# Side-chain changes in a nanobody against a Trichinella FLYWCH-type protein

The target was a FLYWCH-type domain-containing protein from Trichinella, possibly a single domain of it: MADNLHLVLNNRNNYNLVYEGRVHFLKHTNFEEKQWVCSHVRSGCRGTVYTNLEVSTVSRTEPHAETCTADDSVLYKIEKRNTLKRRAGEETKPVPQIYREESSIASTNVETAGQFPPFKTVKSAMYRSRAKRFS

The starting binder was a nanobody of 120 residues: EVQLVESGGGLVQPGGSLTLSCAASGSSIIGYLVAWYRQAPGKKRELVAGINSRRITKYMDSVKGRFTISRDNAKNSVYLQMNSLRAEDTAVYYCAALHEGPRLLGVRYWGQGTLVTVSS

Predicted structure:
């Protein structure tokens, strides 16, 4: 069971891999495995995860840079950002109301208090998702 | 949503040649890694040859120098030229396609298979 492997959509509708508190981009698919490189590769982190083609198991890893700090809340933040975008695109409620509703739910859990994305960091994405509904 | 249909299998004597074709429909194979697998009775399915969207190839050791994989994106097809065939090459040959990029993860499409029999 690969409890530590999570696929999440990014802003371009590509899947990224979240593994052990870090985000990875798909670098290469060969005939046997997928190679996932740290999202901070441009900053010099050479952290790498190799998975099977189905992305259900990890076959091997290469370590992240010492300066590349794991964030145990990173999956939560991404999933909440995606939820906000989805609701903005699907519902007719004002965007600020959707944000307040989700933020209020998050404040009732000790582990999520303080980790919910600030409105200014998601506002543009929410309105862009809303705009696609009317195109 | 790629559909694959293999053809070109048949009976051939040792030392003979066959060309297998894998015709794709439904979507373009541009962006797909395409590979031939084979499965002999009582054996597990094994990778024979593969070609990615940049035409980089891979071959299993026992077929290297005898088999050639190629792709024709205009015809949405992949070919396996099999020369110097041996009895051990007898198997059902399957074509498979896998999207290389991060938009279409985890889906591998298979053809129905084509039988190759090498016997005297």
């Amino acid at each position: 069971m690969a409890d530590n492997l999570h696929l999440v959509l990014n802003n371009r509708n590509n899947y990224n891999l979240v593994y052990e508190g870090r985000v990875h981009f798909l670098k290469h698919t060969n005939f046997e495995e997928k190679q996932w490189v740290c999202s901070h590769v441009r900053s010099g982190c050479r952290g790498t995860v190799y998975t099977n083609l189905e992305v259900s198991t990890v076959s091997r890893t290469e370590p992240h840079a010492e300066t590349c700090t794991a964030d145990d809340s990173v999956l939560y933040k991404i999933e909440k950002r995606n939820t906000l975008k989805r609701r903005a695109g699907e519902e007719t409620k004002p965007v600020p109301q959707i944000y307040r509703e989700e933020s209020s739910i998050a404040s009732t859990n000790v582990e999520t208090a303080g980790q919910f994305p600030p409105f200014k960091t998601v506002k543009s994405a929410m309105y862009r998702s809303r705009a696609k509904r009317f195109s | 949503e790629v559909q694959l249909v293999e053809s070109g299998g048949g009976l051939v004597q040792p030392g003979g040649s066959l060309t297998l074709s894998c015709a794709a429909s439904g979507s373009s194979i541009i962006g797909y890694l395409v590979a031939w697998y084979r499965q002999a009775p009582g054996k597990k399915r094994e990778l024979v040859a593969g070609i990615n969207s940049r035409r980089i190839t891979k071959y299993m050791d026992s077929v290297k120098g005898r088999f050639t994989i190629s792709r024709d994106n205009a015809k949405n097809s992949v070919y396996l030229q099999m020369n110097s065939l041996r009895a051990e090459d007898t198997a059902v040959y399957y074509c498979a396609a896998l999207h290389e990029g991060p938009r279409l993860l985890g889906v591998r499409y298979w053809g129905q298979g084509t039988l190759v029999t090498v016997s005297s």

Numbering is sequential along each chain and follows no antibody scheme. The site combined target strand residues, including Leu7, Tyr15, Leu26 and Trp36, with loop residues Asn30 to Glu32 and Leu53 to Val55. Binder Leu33 and Ala35 of CDR1 and Lys58 of CDR2 gathered around target Phe31, while CDR3 lay against the strands and reached target Leu53 and Glu54.

All structures, and all judgments of whether binding rose, fell or held, were computed rather than measured. Each variant was made from the best design so far and ranked against it.

## Leu33→Arg

Once Leu33→Arg was introduced into CDR1, the predicted interaction weakened greatly. Leucine had rested against target Asn30 and Phe31, whereas the arginine variant could not be placed reliably. A charged group was probably a poor substitute for a hydrocarbon here, and leucine stayed.

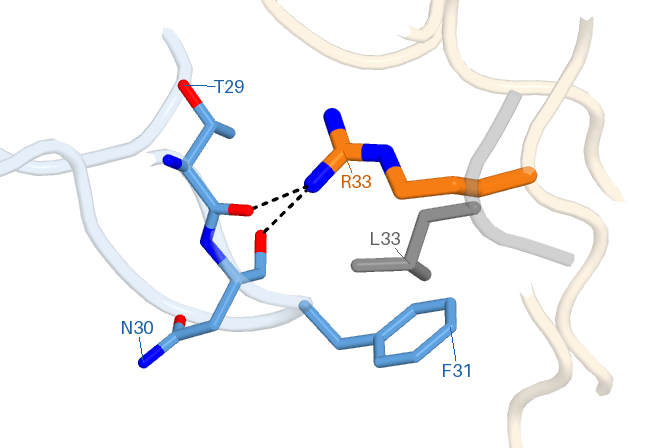
Leu33→Arg, with the old side chain in gray, the new one in orange, and target Thr29, Asn30 and Phe31 in blue. Dashes in these pictures mark polar contacts in a single prediction; the discussion ignores those that don't recur across predictions.

## Leu33→Pro

Leu33→Pro made the nanobody a worse binder in the prediction and was set aside. No dependable model showed what became of the contacts with target Asn30 and Phe31. Proline has less reach than leucine and restricts the backbone, and either property could have contributed.

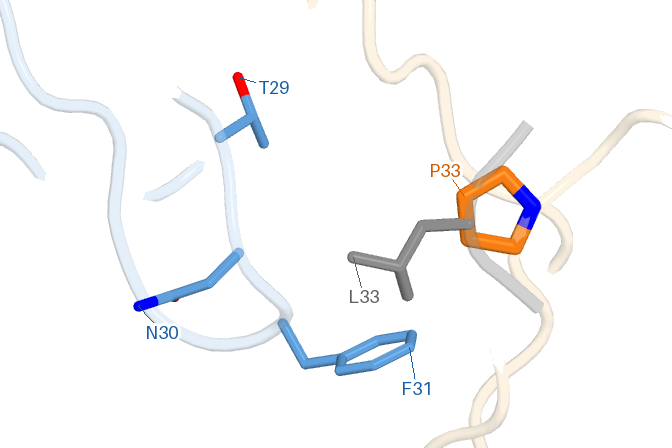
Leu33→Pro beside target Thr29, Asn30 and Phe31.

## Asn52→Thr

In a word, the computed effect of Asn52→Thr in CDR2 was neutral. Asparagine had only grazed target Phe31, while threonine, which carries a methyl group, settled against it. The closer contact brought no evident advantage, so asparagine remained.

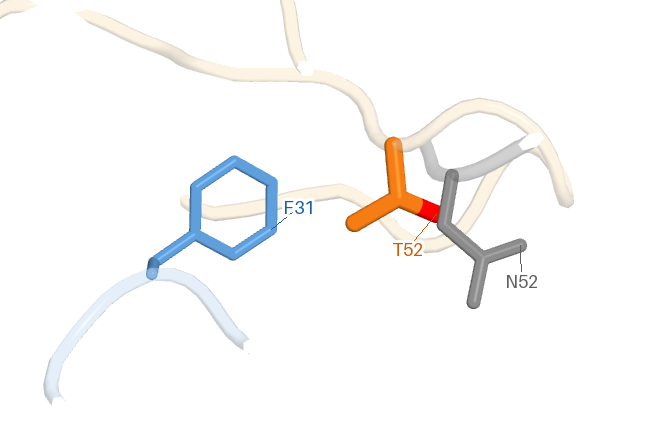
Asn52→Thr beside target Phe31.

## Arg103→Ser

For Arg103→Ser in CDR3, the predicted outcome was a gain of affinity. Arginine had donated a hydrogen bond to the backbone of target Arg12; serine merely brushed target Asn13, Asn14 and Tyr15. These contacts did not explain the gain, although removing a flexible, positive side chain near a target arginine may have helped. The change was carried forward.

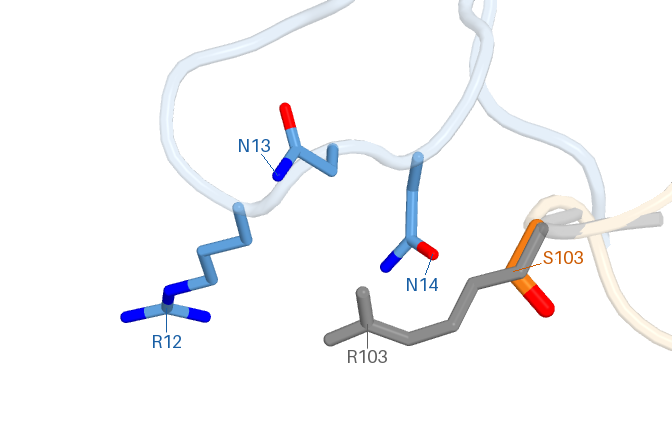
Arg103→Ser with target Arg12, Asn13 and Asn14.

## Lys58→Phe

With Lys58→Phe in CDR2, the modelled interaction became far weaker. Lysine had lain against target Phe31 and formed a salt bridge with target Glu32. The variant had no trustworthy pose, but phenylalanine cannot supply that charge pair, a likely reason for the loss. Lysine was retained.

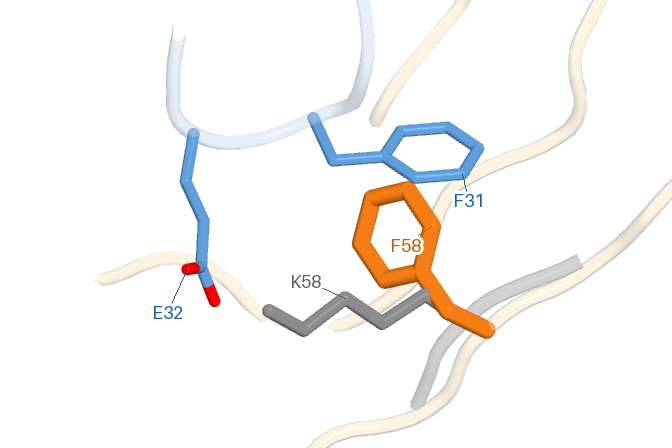
Lys58→Phe, with the variant laid onto the earlier design's pose, near target Phe31 and Glu32.

## Leu105→Val

Leu105→Val in CDR3 was predicted to make the nanobody bind much better. Both side chains met target Leu7, Tyr15, Lys34 and Trp36, so no new partner accounted for the difference. The shorter, β-branched valine may have fitted this largely hydrophobic patch with less strain. This variant became the best design so far.

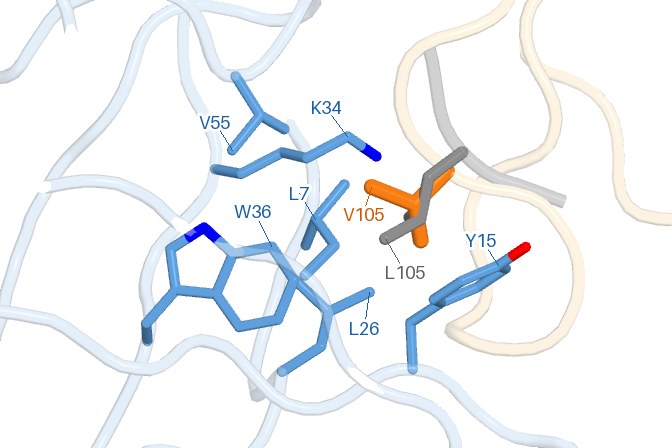
Leu105→Val among target Leu7, Tyr15, Leu26, Lys34, Trp36 and Val55.

## Arg108→Leu

The computed verdict on Arg108→Leu in CDR3 was, in a word, worse. Arginine had formed a salt bridge with target Glu54, which leucine exchanged for packing against target Leu53 and Glu54. Nonpolar contact apparently could not repay the loss of a partner for the carboxylate, and the change was dropped.

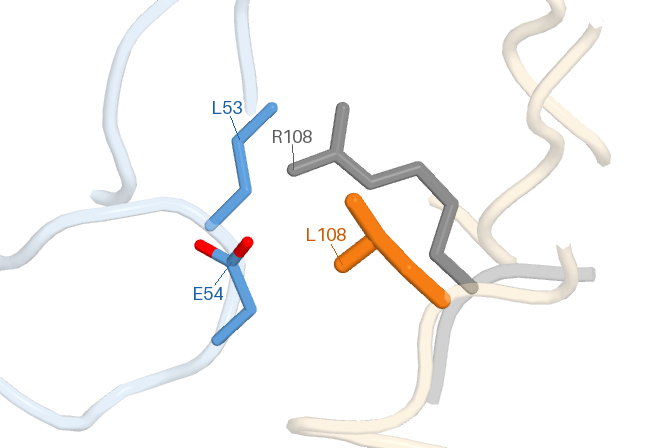
Arg108→Leu beside target Leu53 and Glu54.

## Asn52→Met

For Asn52→Met in CDR2, the prediction was no real change in affinity. The longer methionine leaned on target Asn30 and Phe31, where asparagine had made only glancing contact with Phe31. As with threonine, added packing seemed to be worth little, and the change was not adopted.

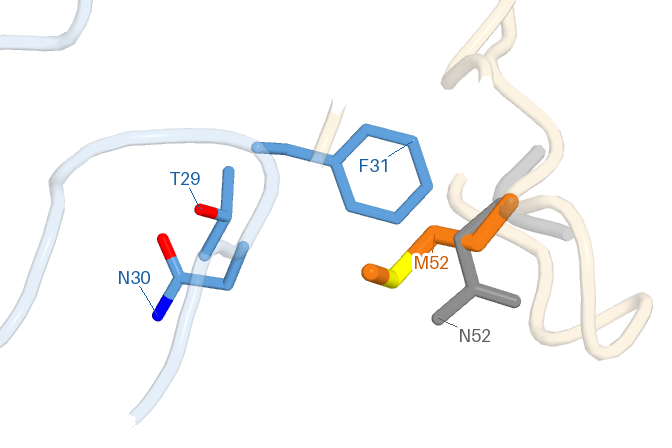
Asn52→Met with target Thr29, Asn30 and Phe31.

## Gly50→Ile

Once Gly50→Ile was made in CDR2, the predicted interaction weakened sharply. Glycine had scarcely touched target Phe31, and isoleucine pressed against it. Contacts also appeared between binder Leu33 and target Leu53, binder Ile56 and target Phe31, and binder Leu98 and target Glu54. Despite these additions, the side chain probably crowded the space that the aromatic ring needed. Glycine stayed.

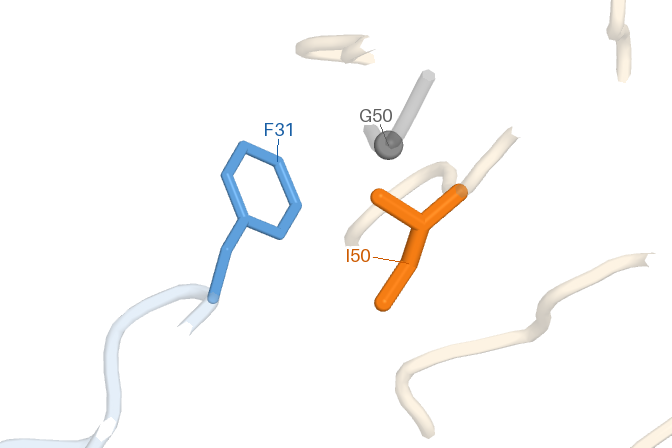
Gly50→Ile beside target Phe31.

## Leu98→Thr

Leu98→Thr in CDR3 made the nanobody bind better in the calculation. Threonine preserved the contact with target Leu53. Elsewhere, binder His99 gained a backbone hydrogen bond to target Lys34 and binder Arg108 packed against target Glu54, while binder Val105 lost its contact with Lys34. The smaller residue may have let the loop settle more favorably. It joined Ser103 and Val105 in the best design so far.

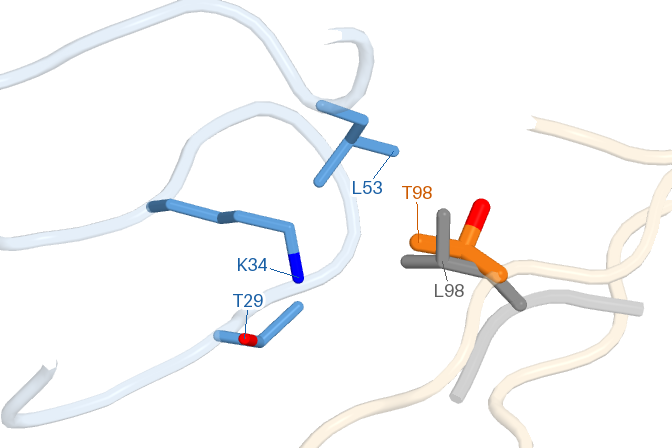
Leu98→Thr with target Thr29, Lys34 and Leu53.

## Asn52→Ser

Asn52→Ser in CDR2 was best summed up as neutral for predicted binding. In the best design so far, asparagine now rested on target Phe31, and the shorter serine hardly reached it. Losing this contact seemed to matter as little as gaining it had, and asparagine was left in place.

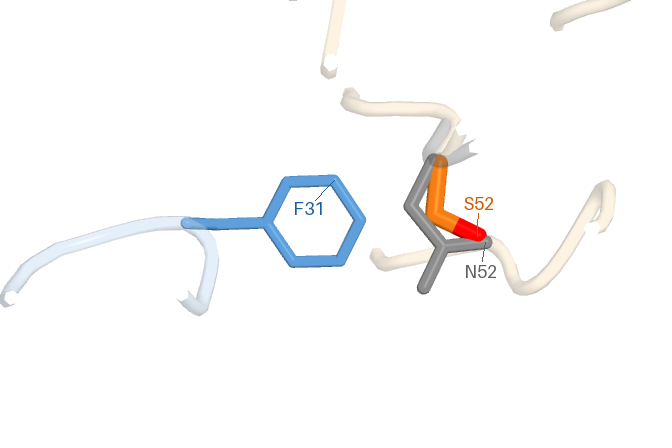
Asn52→Ser beside target Phe31.

## Gly50→Asp

For Gly50→Asp in CDR2, the predicted outcome was a large loss of affinity. Aspartate packed against target Phe31, which glycine had only skimmed. That ring gained contacts with binder Ala35 and Thr98 but lost those with binder Asn52 and Lys58. Target Lys34 regained its contact with binder Val105 and lost the hydrogen bond with binder His99. As with isoleucine, filling the space beside Phe31 appeared disruptive, here perhaps with the added cost of burying a charge. The change was discarded.

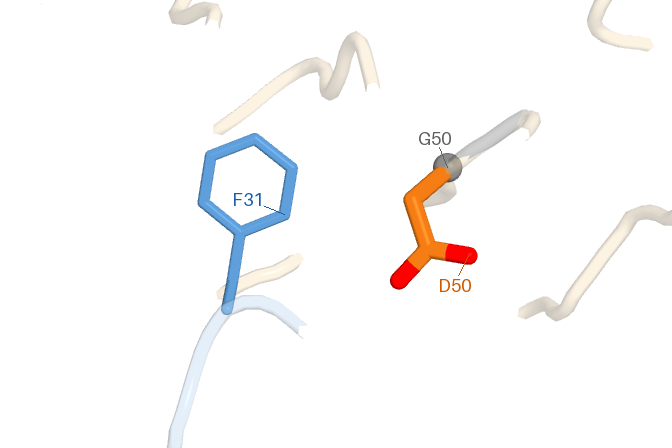
Gly50→Asp near target Phe31, with the old binder laid onto the new pose.

## Ile51→Met

After Ile51→Met in CDR2, the modelled interaction persisted essentially unaltered. Both residues made only marginal contact with target Phe31, so this exchange of hydrophobic side chains probably changed little that the target encountered. Isoleucine was kept.

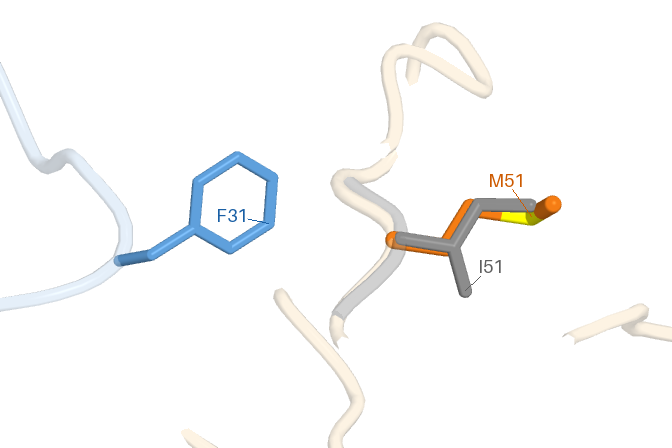
Ile51→Met with target Phe31.

## Ile56→Thr

With Ile56→Thr in CDR2, the nanobody was expected to bind about as before. Isoleucine lay at the fringe of contact with target Phe31, as did the smaller, more polar threonine. The position seemed to contribute little hydrophobic packing, and the change was not carried forward.

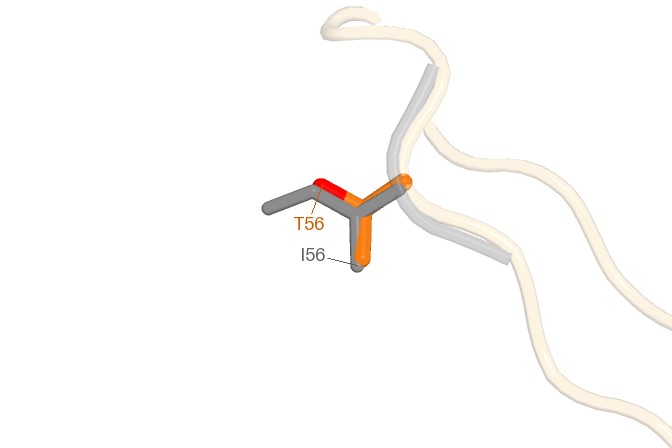
Ile56→Thr, with no target residue close enough to be drawn.

## Leu33→Phe

In a word, predicted binding with Leu33→Phe in CDR1 was worse. Phenylalanine maintained contact with target Phe31 but traded target Asn30 for Leu53, and binder Leu47 came against target Glu32. Together with the arginine and proline variants, this suggested that the position needed leucine's shape as well as its hydrophobicity. Leucine remained.

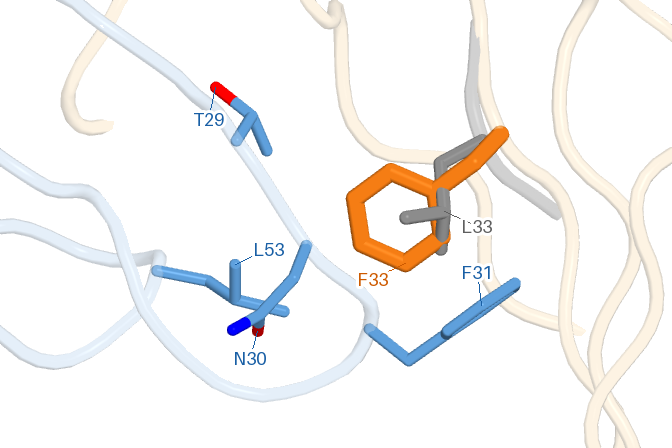
Leu33→Phe among target Thr29, Asn30, Phe31 and Leu53.

## His99→Asp

The computed outcome of His99→Asp in CDR3 was a loss of affinity. The backbone hydrogen bond to target Lys34 survived, and binder Val105 regained contact with that lysine, so the contacts offered no clear explanation. The new negative charge may have disturbed the loop, where binder Glu100 was the next residue. Histidine was retained.

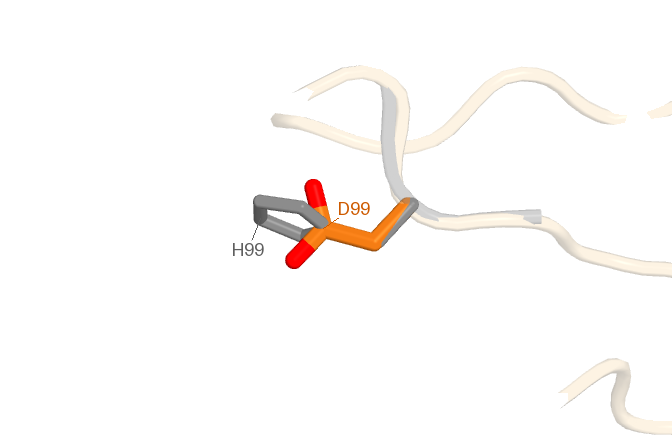
His99→Asp, with no target residue near enough to appear.

## Pro102→Ile

Once Pro102→Ile was introduced into CDR3, the predicted interaction weakened markedly. Like proline, isoleucine lay against target Asn14 and Leu26 and shared a backbone-to-backbone hydrogen bond with target Tyr15. Binder Val105 also picked up target Lys34. Since the partners were preserved, the loss may have come from removing the ring that held the backbone in a suitable conformation. Proline stayed.

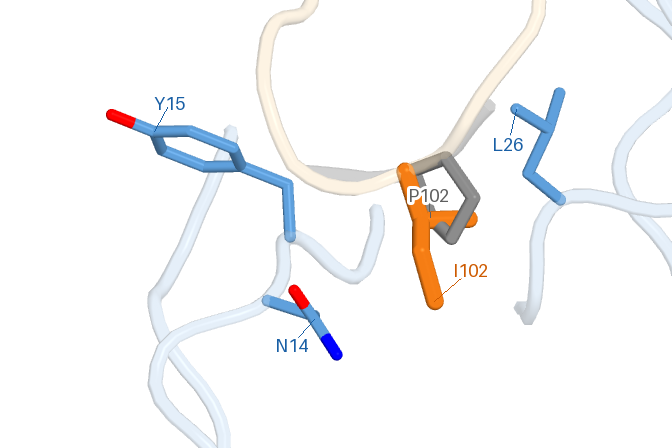
Pro102→Ile with target Asn14, Tyr15 and Leu26.

## Pro102→Trp

Pro102→Trp made the nanobody bind far worse in the prediction and was not kept. Proline's contacts with target Asn14, Tyr15 and Leu26 gave way to a complex too uncertain to interpret. Loss of backbone restraint was again a plausible cause, possibly compounded by the bulk of the indole.

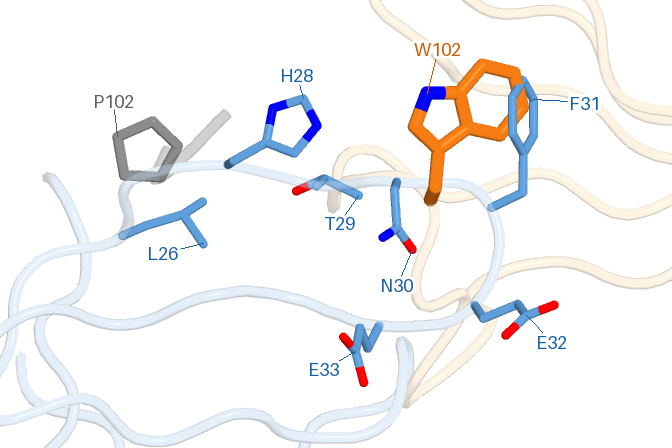
Pro102→Trp, with the variant laid onto the earlier design's pose, near target Leu26 and His28 to Glu33.

## The resulting design and the preferences of the site

The best design overall carried Leu98→Thr/Arg103→Ser/Leu105→Val: EVQLVESGGGLVQPGGSLTLSCAASGSSIIGYLVAWYRQAPGKKRELVAGINSRRITKYMDSVKGRFTISRDNAKNSVYLQMNSLRAEDTAVYYCAATHEGPSLVGVRYWGQGTLVTVSS

Its predicted binding ranked far above that of the starting nanobody, and its interface was modelled with confidence.

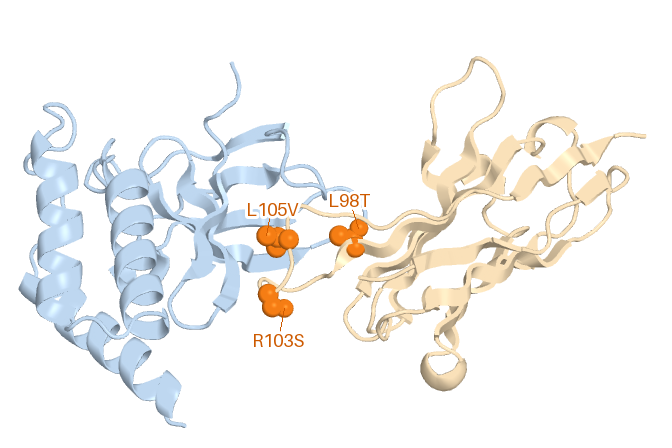
The whole final complex, with the target in pale blue, the binder in pale orange, and the side chains of Leu98→Thr/Arg103→Ser/Leu105→Val as orange spheres.

Around target Phe31, the predictions favored a binder that enclosed the ring while leaving it room. This meant an aliphatic leucine at binder position 33, in preference to arginine, proline or phenylalanine, and glycine at 50. They also favored positive side chains at binder positions 58 and 108, paired with target Glu32 and Glu54 respectively. Binder positions 51, 52 and 56 tolerated the substitutions tried, without benefit.

In CDR3, the predictions favored compact residues: threonine at 98 against target Leu53, proline at 102 against target Asn14 and Leu26, serine at 103, and valine at 105 against target Leu7, Tyr15 and Trp36. Backbone hydrogen bonds joined binder His99, Glu100 and Pro102 to target Lys34, Thr29 and Tyr15 respectively, although Glu100 itself was never varied.

The changes to avoid, by the same predictions, were adding a side chain at binder position 50, replacing either salt bridge with a hydrophobic residue, placing aspartate at 99, and exchanging the proline at 102 for a bulkier residue. Additional contact was by itself a poor guide to computed affinity, which appeared to depend more on fit, charge pairing and loop shape.